The starting design was a nanobody modelled against an SRPBCC family protein from Actinomycetes. No binder described here was made or assayed, so the structures and the effects on binding are all computed.

Target sequence: MTFEPATQRIDRVSIVDAPIDAVWATVTSPEGINAELRPYLKMTVPGPFRGRTIADIEPGTRLGRSYFLLFGAVPIDFDDITVAEIDPGRRFREQSTMMSMSRWVHERTLRPLGEDRTEVVDAVSFVPRLPMGLIPGWGAVLRACLSFLFGHRHRRLQAHLAGSGPGADR

Starting nanobody: QVQLQESGGGLVQPGGSLRLSCAASGSTLLYFDLGWYRQAPGKQRELVAAIFFDGDTDYADSVKGRFTISRDNAKNTVYLQMNSLKPEDTAVYYCTADDIYEDTDYWGQGTQVTVSS

Residues are numbered sequentially along each chain, not by an antibody scheme. The nanobody lay across a set of target strands and a neighboring loop region. On the strands, the target's Tyr67 was surrounded by the binder's Asp33 from CDR1, Phe53 from CDR2 and Ile100 from CDR3, with Asp33 also hydrogen-bonding to it. Nearby, the binder's Phe52 rested against the target's Arg65, while Asp56 and Asp58 of CDR2 formed salt bridges with Arg65 and Arg62, respectively.

CDR3 covered the rest of the site. Its Tyr101 lay against the target's Leu69 and Ala73, its Asp103 sat on the target loop at Thr44 and Val45, and its Asp98 and Asp105 both paired with the target's Arg50. This design was the first running best.

## Mutant 1: position 99

Serine in place of Asp99 in CDR3 was predicted to be deleterious. Neither the aspartate nor the serine kept a steady contact with the target, so the contacts did not explain the loss. The starting design remained the running best.

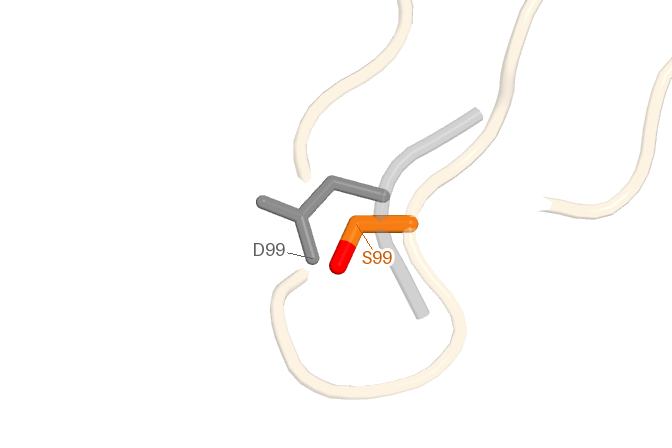
Serine in place of Asp99, with the old side chain gray and the new one orange; target residues, blue in the close-ups, were too distant to be drawn here. These views use one predicted model apiece and draw its polar contacts as dashes; some don't hold up in repeat predictions, and the text doesn't count them.

## Mutant 2: positions 58 and 103

Phenylalanine in place of Asp58, together with serine in place of Asp103, was expected to reduce affinity sharply. Asp58 had been paired with the target's Arg62. Asp103 had rested on the target's Thr44, Val45 and Arg50, hydrogen-bonding to the backbone of Val45 and, through its own backbone, to Arg50.

The mutant could not be placed on the target with confidence, so its new contacts were unknown. With a carboxylate gone from both CDR2 and CDR3, this mutant alone could not apportion the blame. Both edits were dropped.

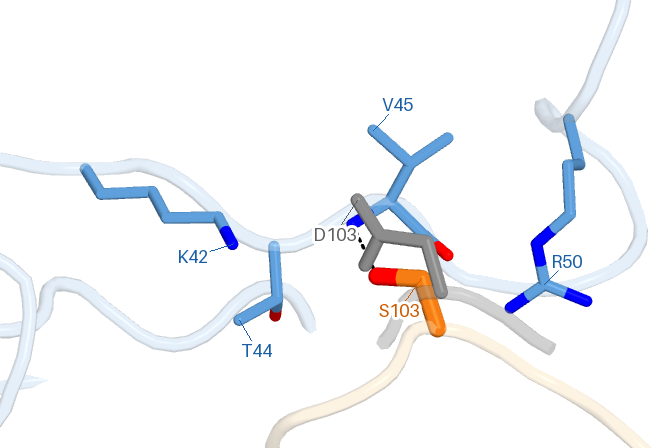
Serine in place of Asp103, with the target's Lys42, Thr44, Val45 and Arg50.

## Mutant 3: position 101

Arginine in place of Tyr101 was predicted to destabilize the complex. The tyrosine had covered the target's Leu69 and Ala73, hydrogen-bonded to the backbone of Ala73, and used its own backbone to bond with Lys42. No reliable arrangement emerged for the arginine version. A flexible, positive side chain was probably a poor substitute for a flat ring on this nonpolar patch, particularly on a target surface already rich in basic residues. Tyrosine stayed.

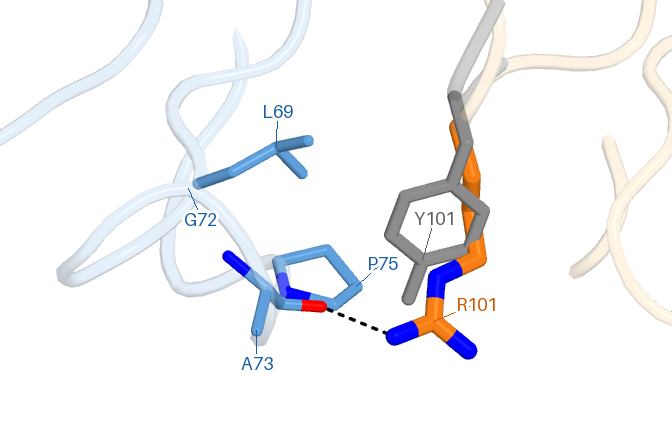
Arginine in place of Tyr101, beside the target's Leu69, Gly72, Ala73 and Pro75.

## Mutant 4: position 103

With tryptophan in place of Asp103, the prediction was strongly deleterious. The aspartate had fitted against the target's Thr44 and Val45 and bonded to the backbone there, whereas the mutant's binding mode was left uncertain. An indole is much larger and cannot accept a hydrogen bond as a carboxylate does, so either crowding or the lost bond could have been responsible. The running best was unchanged.

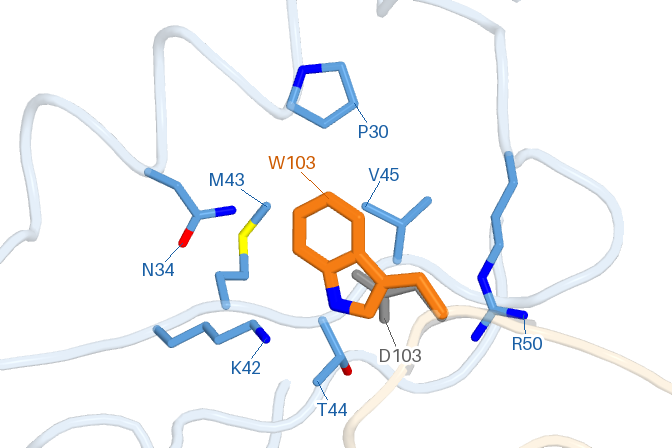
Tryptophan in place of Asp103, among target residues including Asn34, Lys42, Thr44, Val45 and Arg50.

## Mutant 5: positions 56 and 101

The combination of glycine in place of Asp56 and valine in place of Tyr101 was predicted to be severely damaging. No trustworthy model of the complex resulted. Glycine could not reproduce the salt bridge from Asp56 to the target's Arg65, and valine lacked both the reach and the hydroxyl of the tyrosine that had lain over Leu69 and Ala73. Either loss might have mattered, and neither edit was kept.

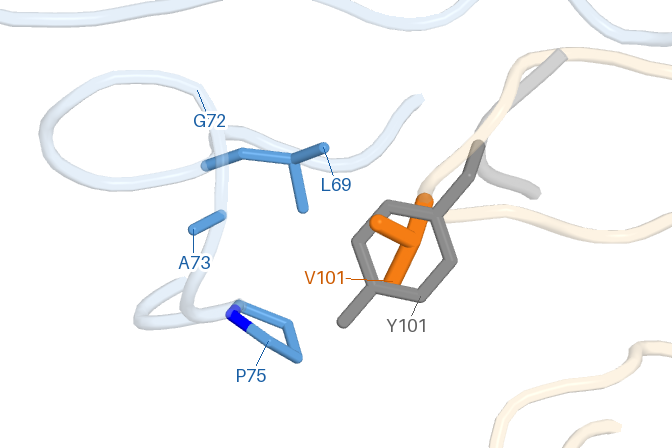
Valine in place of Tyr101, near the target's Leu69, Gly72, Ala73 and Pro75.

## Mutant 6: position 105

Serine in place of Asp105 was predicted to be neutral. The salt bridge to the target's Arg50 became a hydrogen bond from the serine, and the backbone of the binder's Thr104 picked up a bond to the same arginine. These neutral partners apparently made up for the lost charge pair. With no clear gain, the starting design remained the running best.

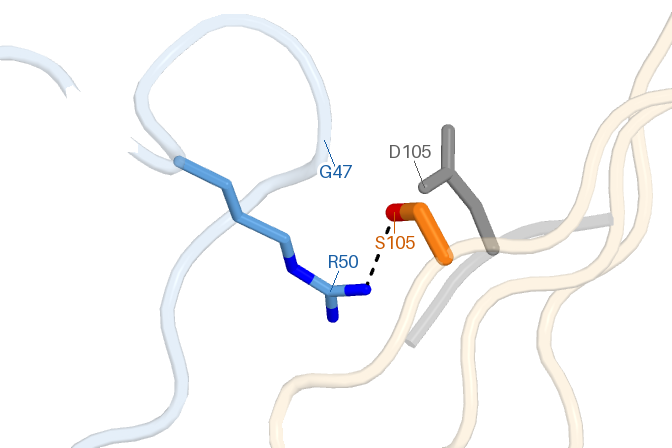
Serine in place of Asp105, with the target's Gly47 and Arg50.

## Mutant 7: positions 102 and 105

Aspartate in place of Glu102, combined with serine in place of Asp105, was expected to enhance affinity. Glu102 had made no lasting contact, and the shorter aspartate only grazed the target's Lys42. Ser105 gave up the salt bridge to Arg50 and just brushed that residue and Gly47.

Because the serine alone had been neutral, the gain seemed to depend on Asp102, by itself or in concert with Ser105. Such faint contacts did not account for it, although a shorter side chain might have helped CDR3 settle. This mutant became the running best, and both edits were carried forward.

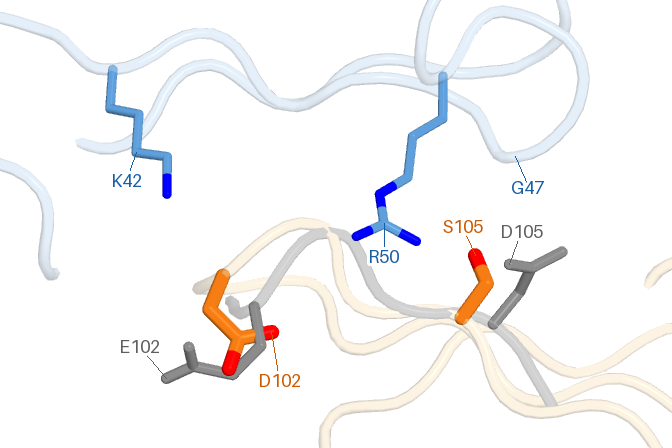
Aspartate in place of Glu102 and serine in place of Asp105, with the target's Lys42, Gly47 and Arg50.

## Mutant 8: position 103

Threonine in place of Asp103 was predicted to destabilize the complex markedly. In the running best, the aspartate still lay against the target's Thr44 and Val45, bonded to the Val45 backbone, and reached Arg50 with its own backbone. The threonine version had no dependable fit. Since threonine is close to aspartate in size, bulk alone seemed an unlikely explanation for the sensitivity here, and the carboxylate looked more important. Aspartate was retained.

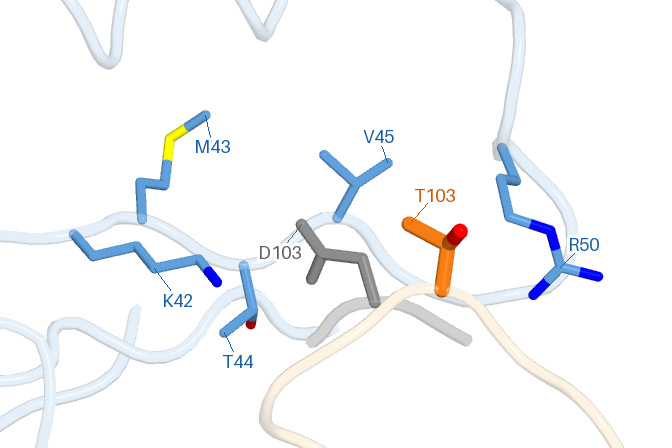
Threonine in place of Asp103, beside the target's Lys42, Met43, Thr44, Val45 and Arg50.

## Mutant 9: position 58

A large drop in affinity was expected from tyrosine in place of Asp58. The edit removed the salt bridge with the target's Arg62, and the nanobody's position became uncertain. Aromatic rings can stack against arginine, but there was no evidence of that here. The cause could have been the missing charge or the added bulk, and the edit was set aside.

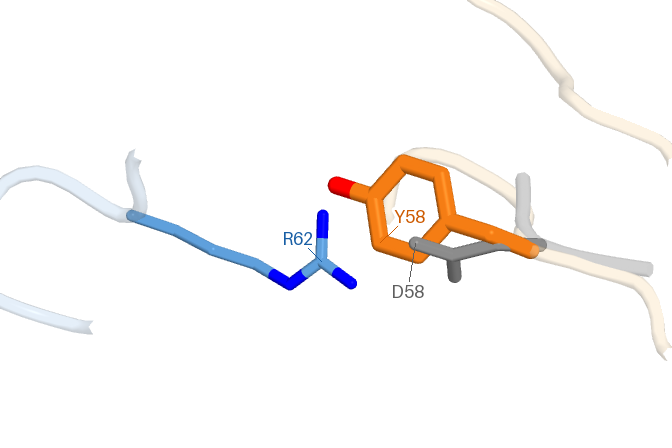
Tyrosine in place of Asp58, next to the target's Arg62.

## Mutant 10: positions 52 and 53

Tyrosine in place of Phe52, along with glycine in place of Phe53, was predicted to be highly deleterious. Phe52 had leaned on the target's Arg65, and Phe53 on Tyr67 and Pro75; the mutant gave no convincing complex. Removing a whole ring and loosening the backbone at position 53 was chemically more drastic than adding a hydroxyl at 52, but the effects were not separated. Both phenylalanines stayed.

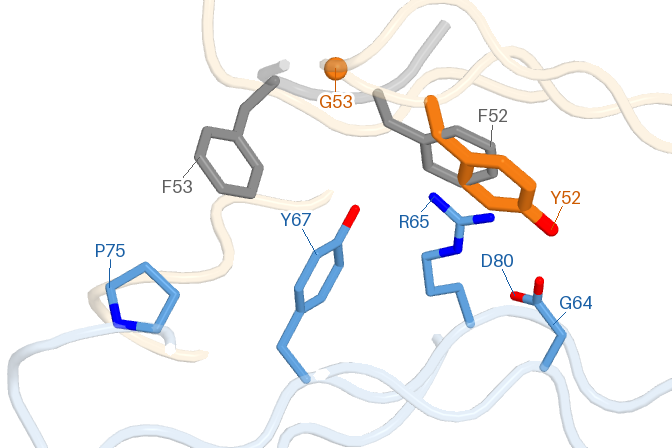
Tyrosine in place of Phe52 and glycine in place of Phe53, with target residues including Arg65, Tyr67, Pro75 and Asp80.

## Mutant 11: position 103

Serine in place of Asp103, this time alone, was predicted to be very damaging. The aspartate's hold on the target's Thr44 and Val45 gave way to a complex that could not be modelled reliably. This edit could therefore have sufficed to explain mutant 2. Small, branched and large replacements had all fared badly, suggesting that the target's backbone at Val45 favored a carboxylate at just this reach. The running best kept Asp103.

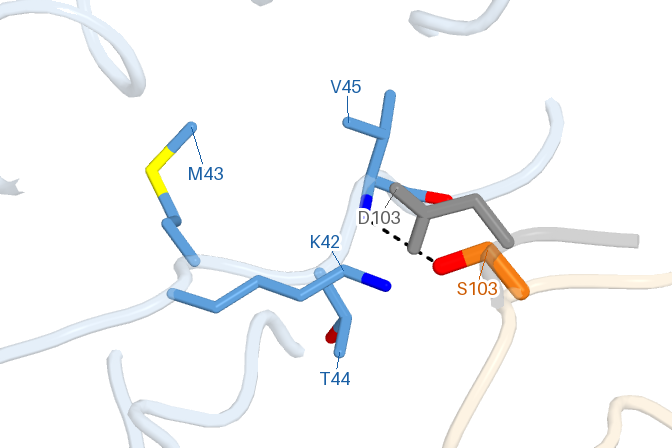
Serine in place of Asp103, with the target's Lys42, Met43, Thr44 and Val45.

## Mutant 12: position 100

Alanine in place of Ile100 was expected to reduce affinity substantially. The isoleucine had pressed against the target's Tyr67, and without it the binding mode was poorly defined. A lone methyl group probably left a gap beside that ring at the center of the interface. Isoleucine was kept.

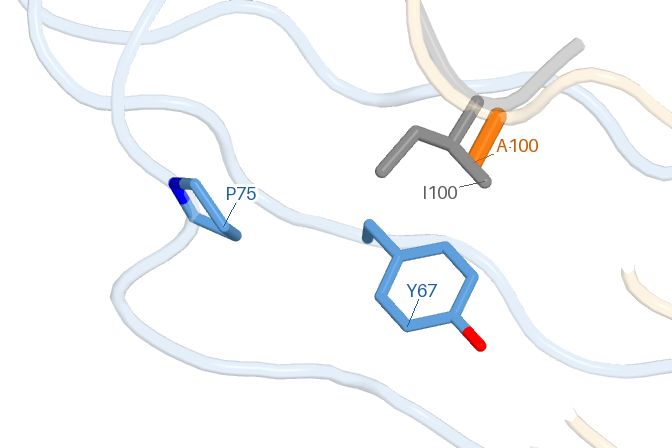
Alanine in place of Ile100, near the target's Tyr67 and Pro75.

## Mutant 13: position 58

Glutamine in place of Asp58 was predicted to stabilize the complex. The salt bridge to the target's Arg62 disappeared, and the glutamine hydrogen-bonded to the target's Asp80 instead. An amide can donate a hydrogen bond to a carboxylate that an aspartate would repel, so it may have suited this patch of mixed charge better. In hindsight, the tyrosine in mutant 9 had probably suffered from its size or shape more than from the lost charge. This mutant became the running best.

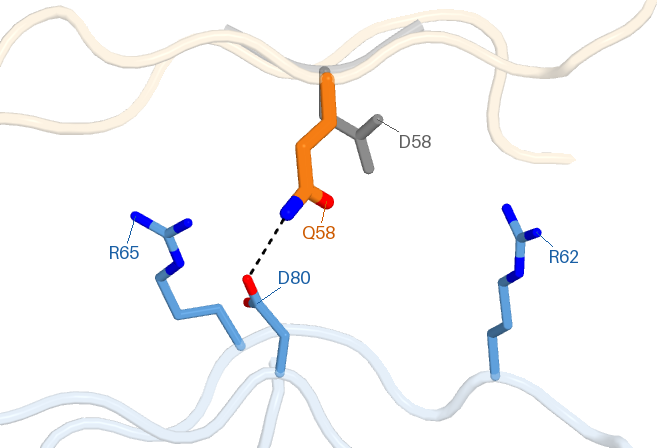
Glutamine in place of Asp58, with the target's Arg62, Arg65 and Asp80.

## Mutant 14: position 99

Serine in place of Asp99, now alongside Gln58, Asp102 and Ser105, was predicted to be beneficial. In this background the backbone at position 99 bonded to the target's Arg50, both before and after the edit. The differences lay elsewhere: the binder's Asp54 gained a salt bridge to Arg65, Tyr101 took over from Phe53 against the target's Pro75, and Gln58 lost its bond to Asp80.

The effect thus looked indirect, perhaps a small reseating of the nanobody. The same edit had been predicted to be deleterious in mutant 1, so its value evidently depended on the accompanying edits. It was carried into the new running best.

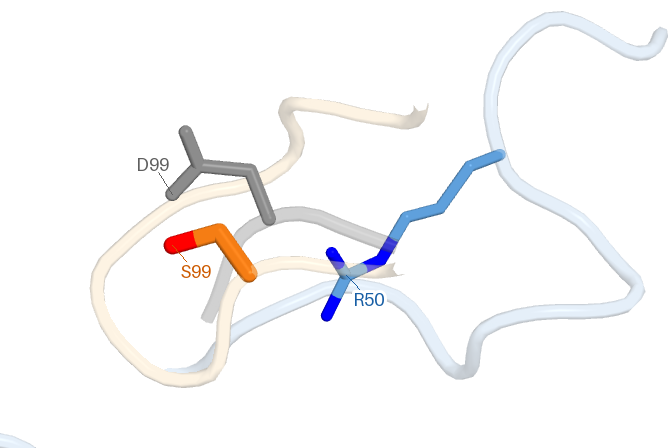
Serine in place of Asp99, beside the target's Arg50.

## Mutant 15: position 54

Tyrosine in place of Asp54 was predicted to destabilize the complex severely. The new ring lay against the target's Tyr67, Phe78 and Met99 and hydrogen-bonded to the backbone of Pro75, while the binder's Asp103 gained contact with Arg50. However, the salt bridge from position 54 to Arg65 was gone, and the binder's Phe53 no longer touched Tyr67. The added surface apparently did not repay the loss of those interactions, and the edit was not kept.

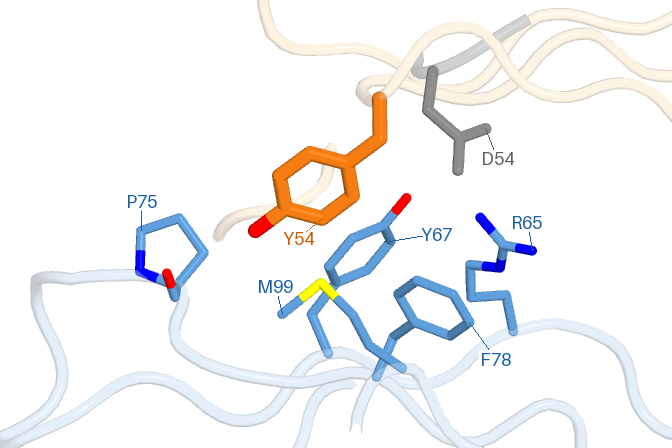
Tyrosine in place of Asp54, with the target's Arg65, Tyr67, Pro75, Phe78 and Met99.

## The overall best design

Mutant 14 was the best overall, with a confidently modelled interface and a large predicted improvement over the start. It carried glutamine in place of Asp58, serine in place of Asp99, aspartate in place of Glu102 and serine in place of Asp105.

Final nanobody: QVQLQESGGGLVQPGGSLRLSCAASGSTLLYFDLGWYRQAPGKQRELVAAIFFDGDTQYADSVKGRFTISRDNAKNTVYLQMNSLKPEDTAVYYCTADSIYDDTSYWGQGTQVTVSS

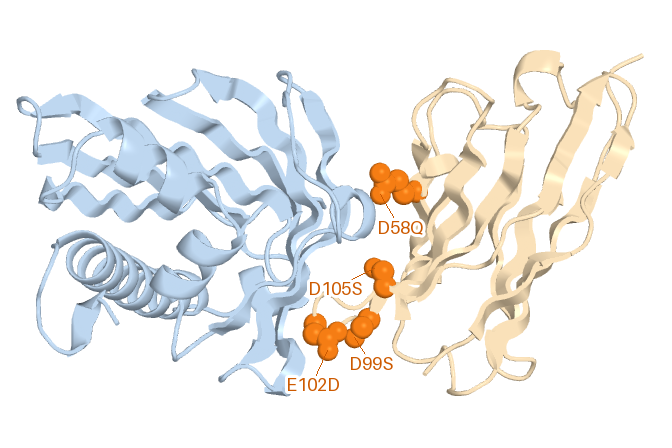
The whole final complex, with the target pale blue, the binder pale orange and the side chains that differ from the start as orange spheres.

## What the target wants from a binder

The predictions favored enclosing the target's Tyr67 with a substantial nonpolar side chain at binder position 100 and a ring at 53, although the latter was changed only together with 52. Asp33 also bonded to this tyrosine but was never varied. Tyrosine was preferred at 101, over the target's Leu69 and Pro75. The target's Arg65 was met by Phe52 and the carboxylates of Asp54 and Asp56, though Asp56 also lay close to the like charge of the target's Asp80. Against the target's Val45, position 103 favored aspartate over every alternative tried.

Pairing every arginine with an acid was not required. Glutamine was preferred at 58, and in the final model the target's Arg50 was held by the binder's backbone at 99, 102 and 104. Around it, the predictions favored the short side chains of Asp102 and Ser105, with Ser99 helping only in the already edited background. They argued against aromatic rings at 54, 58 or 103, arginine at 101, and trimming the side chains that enclosed Tyr67.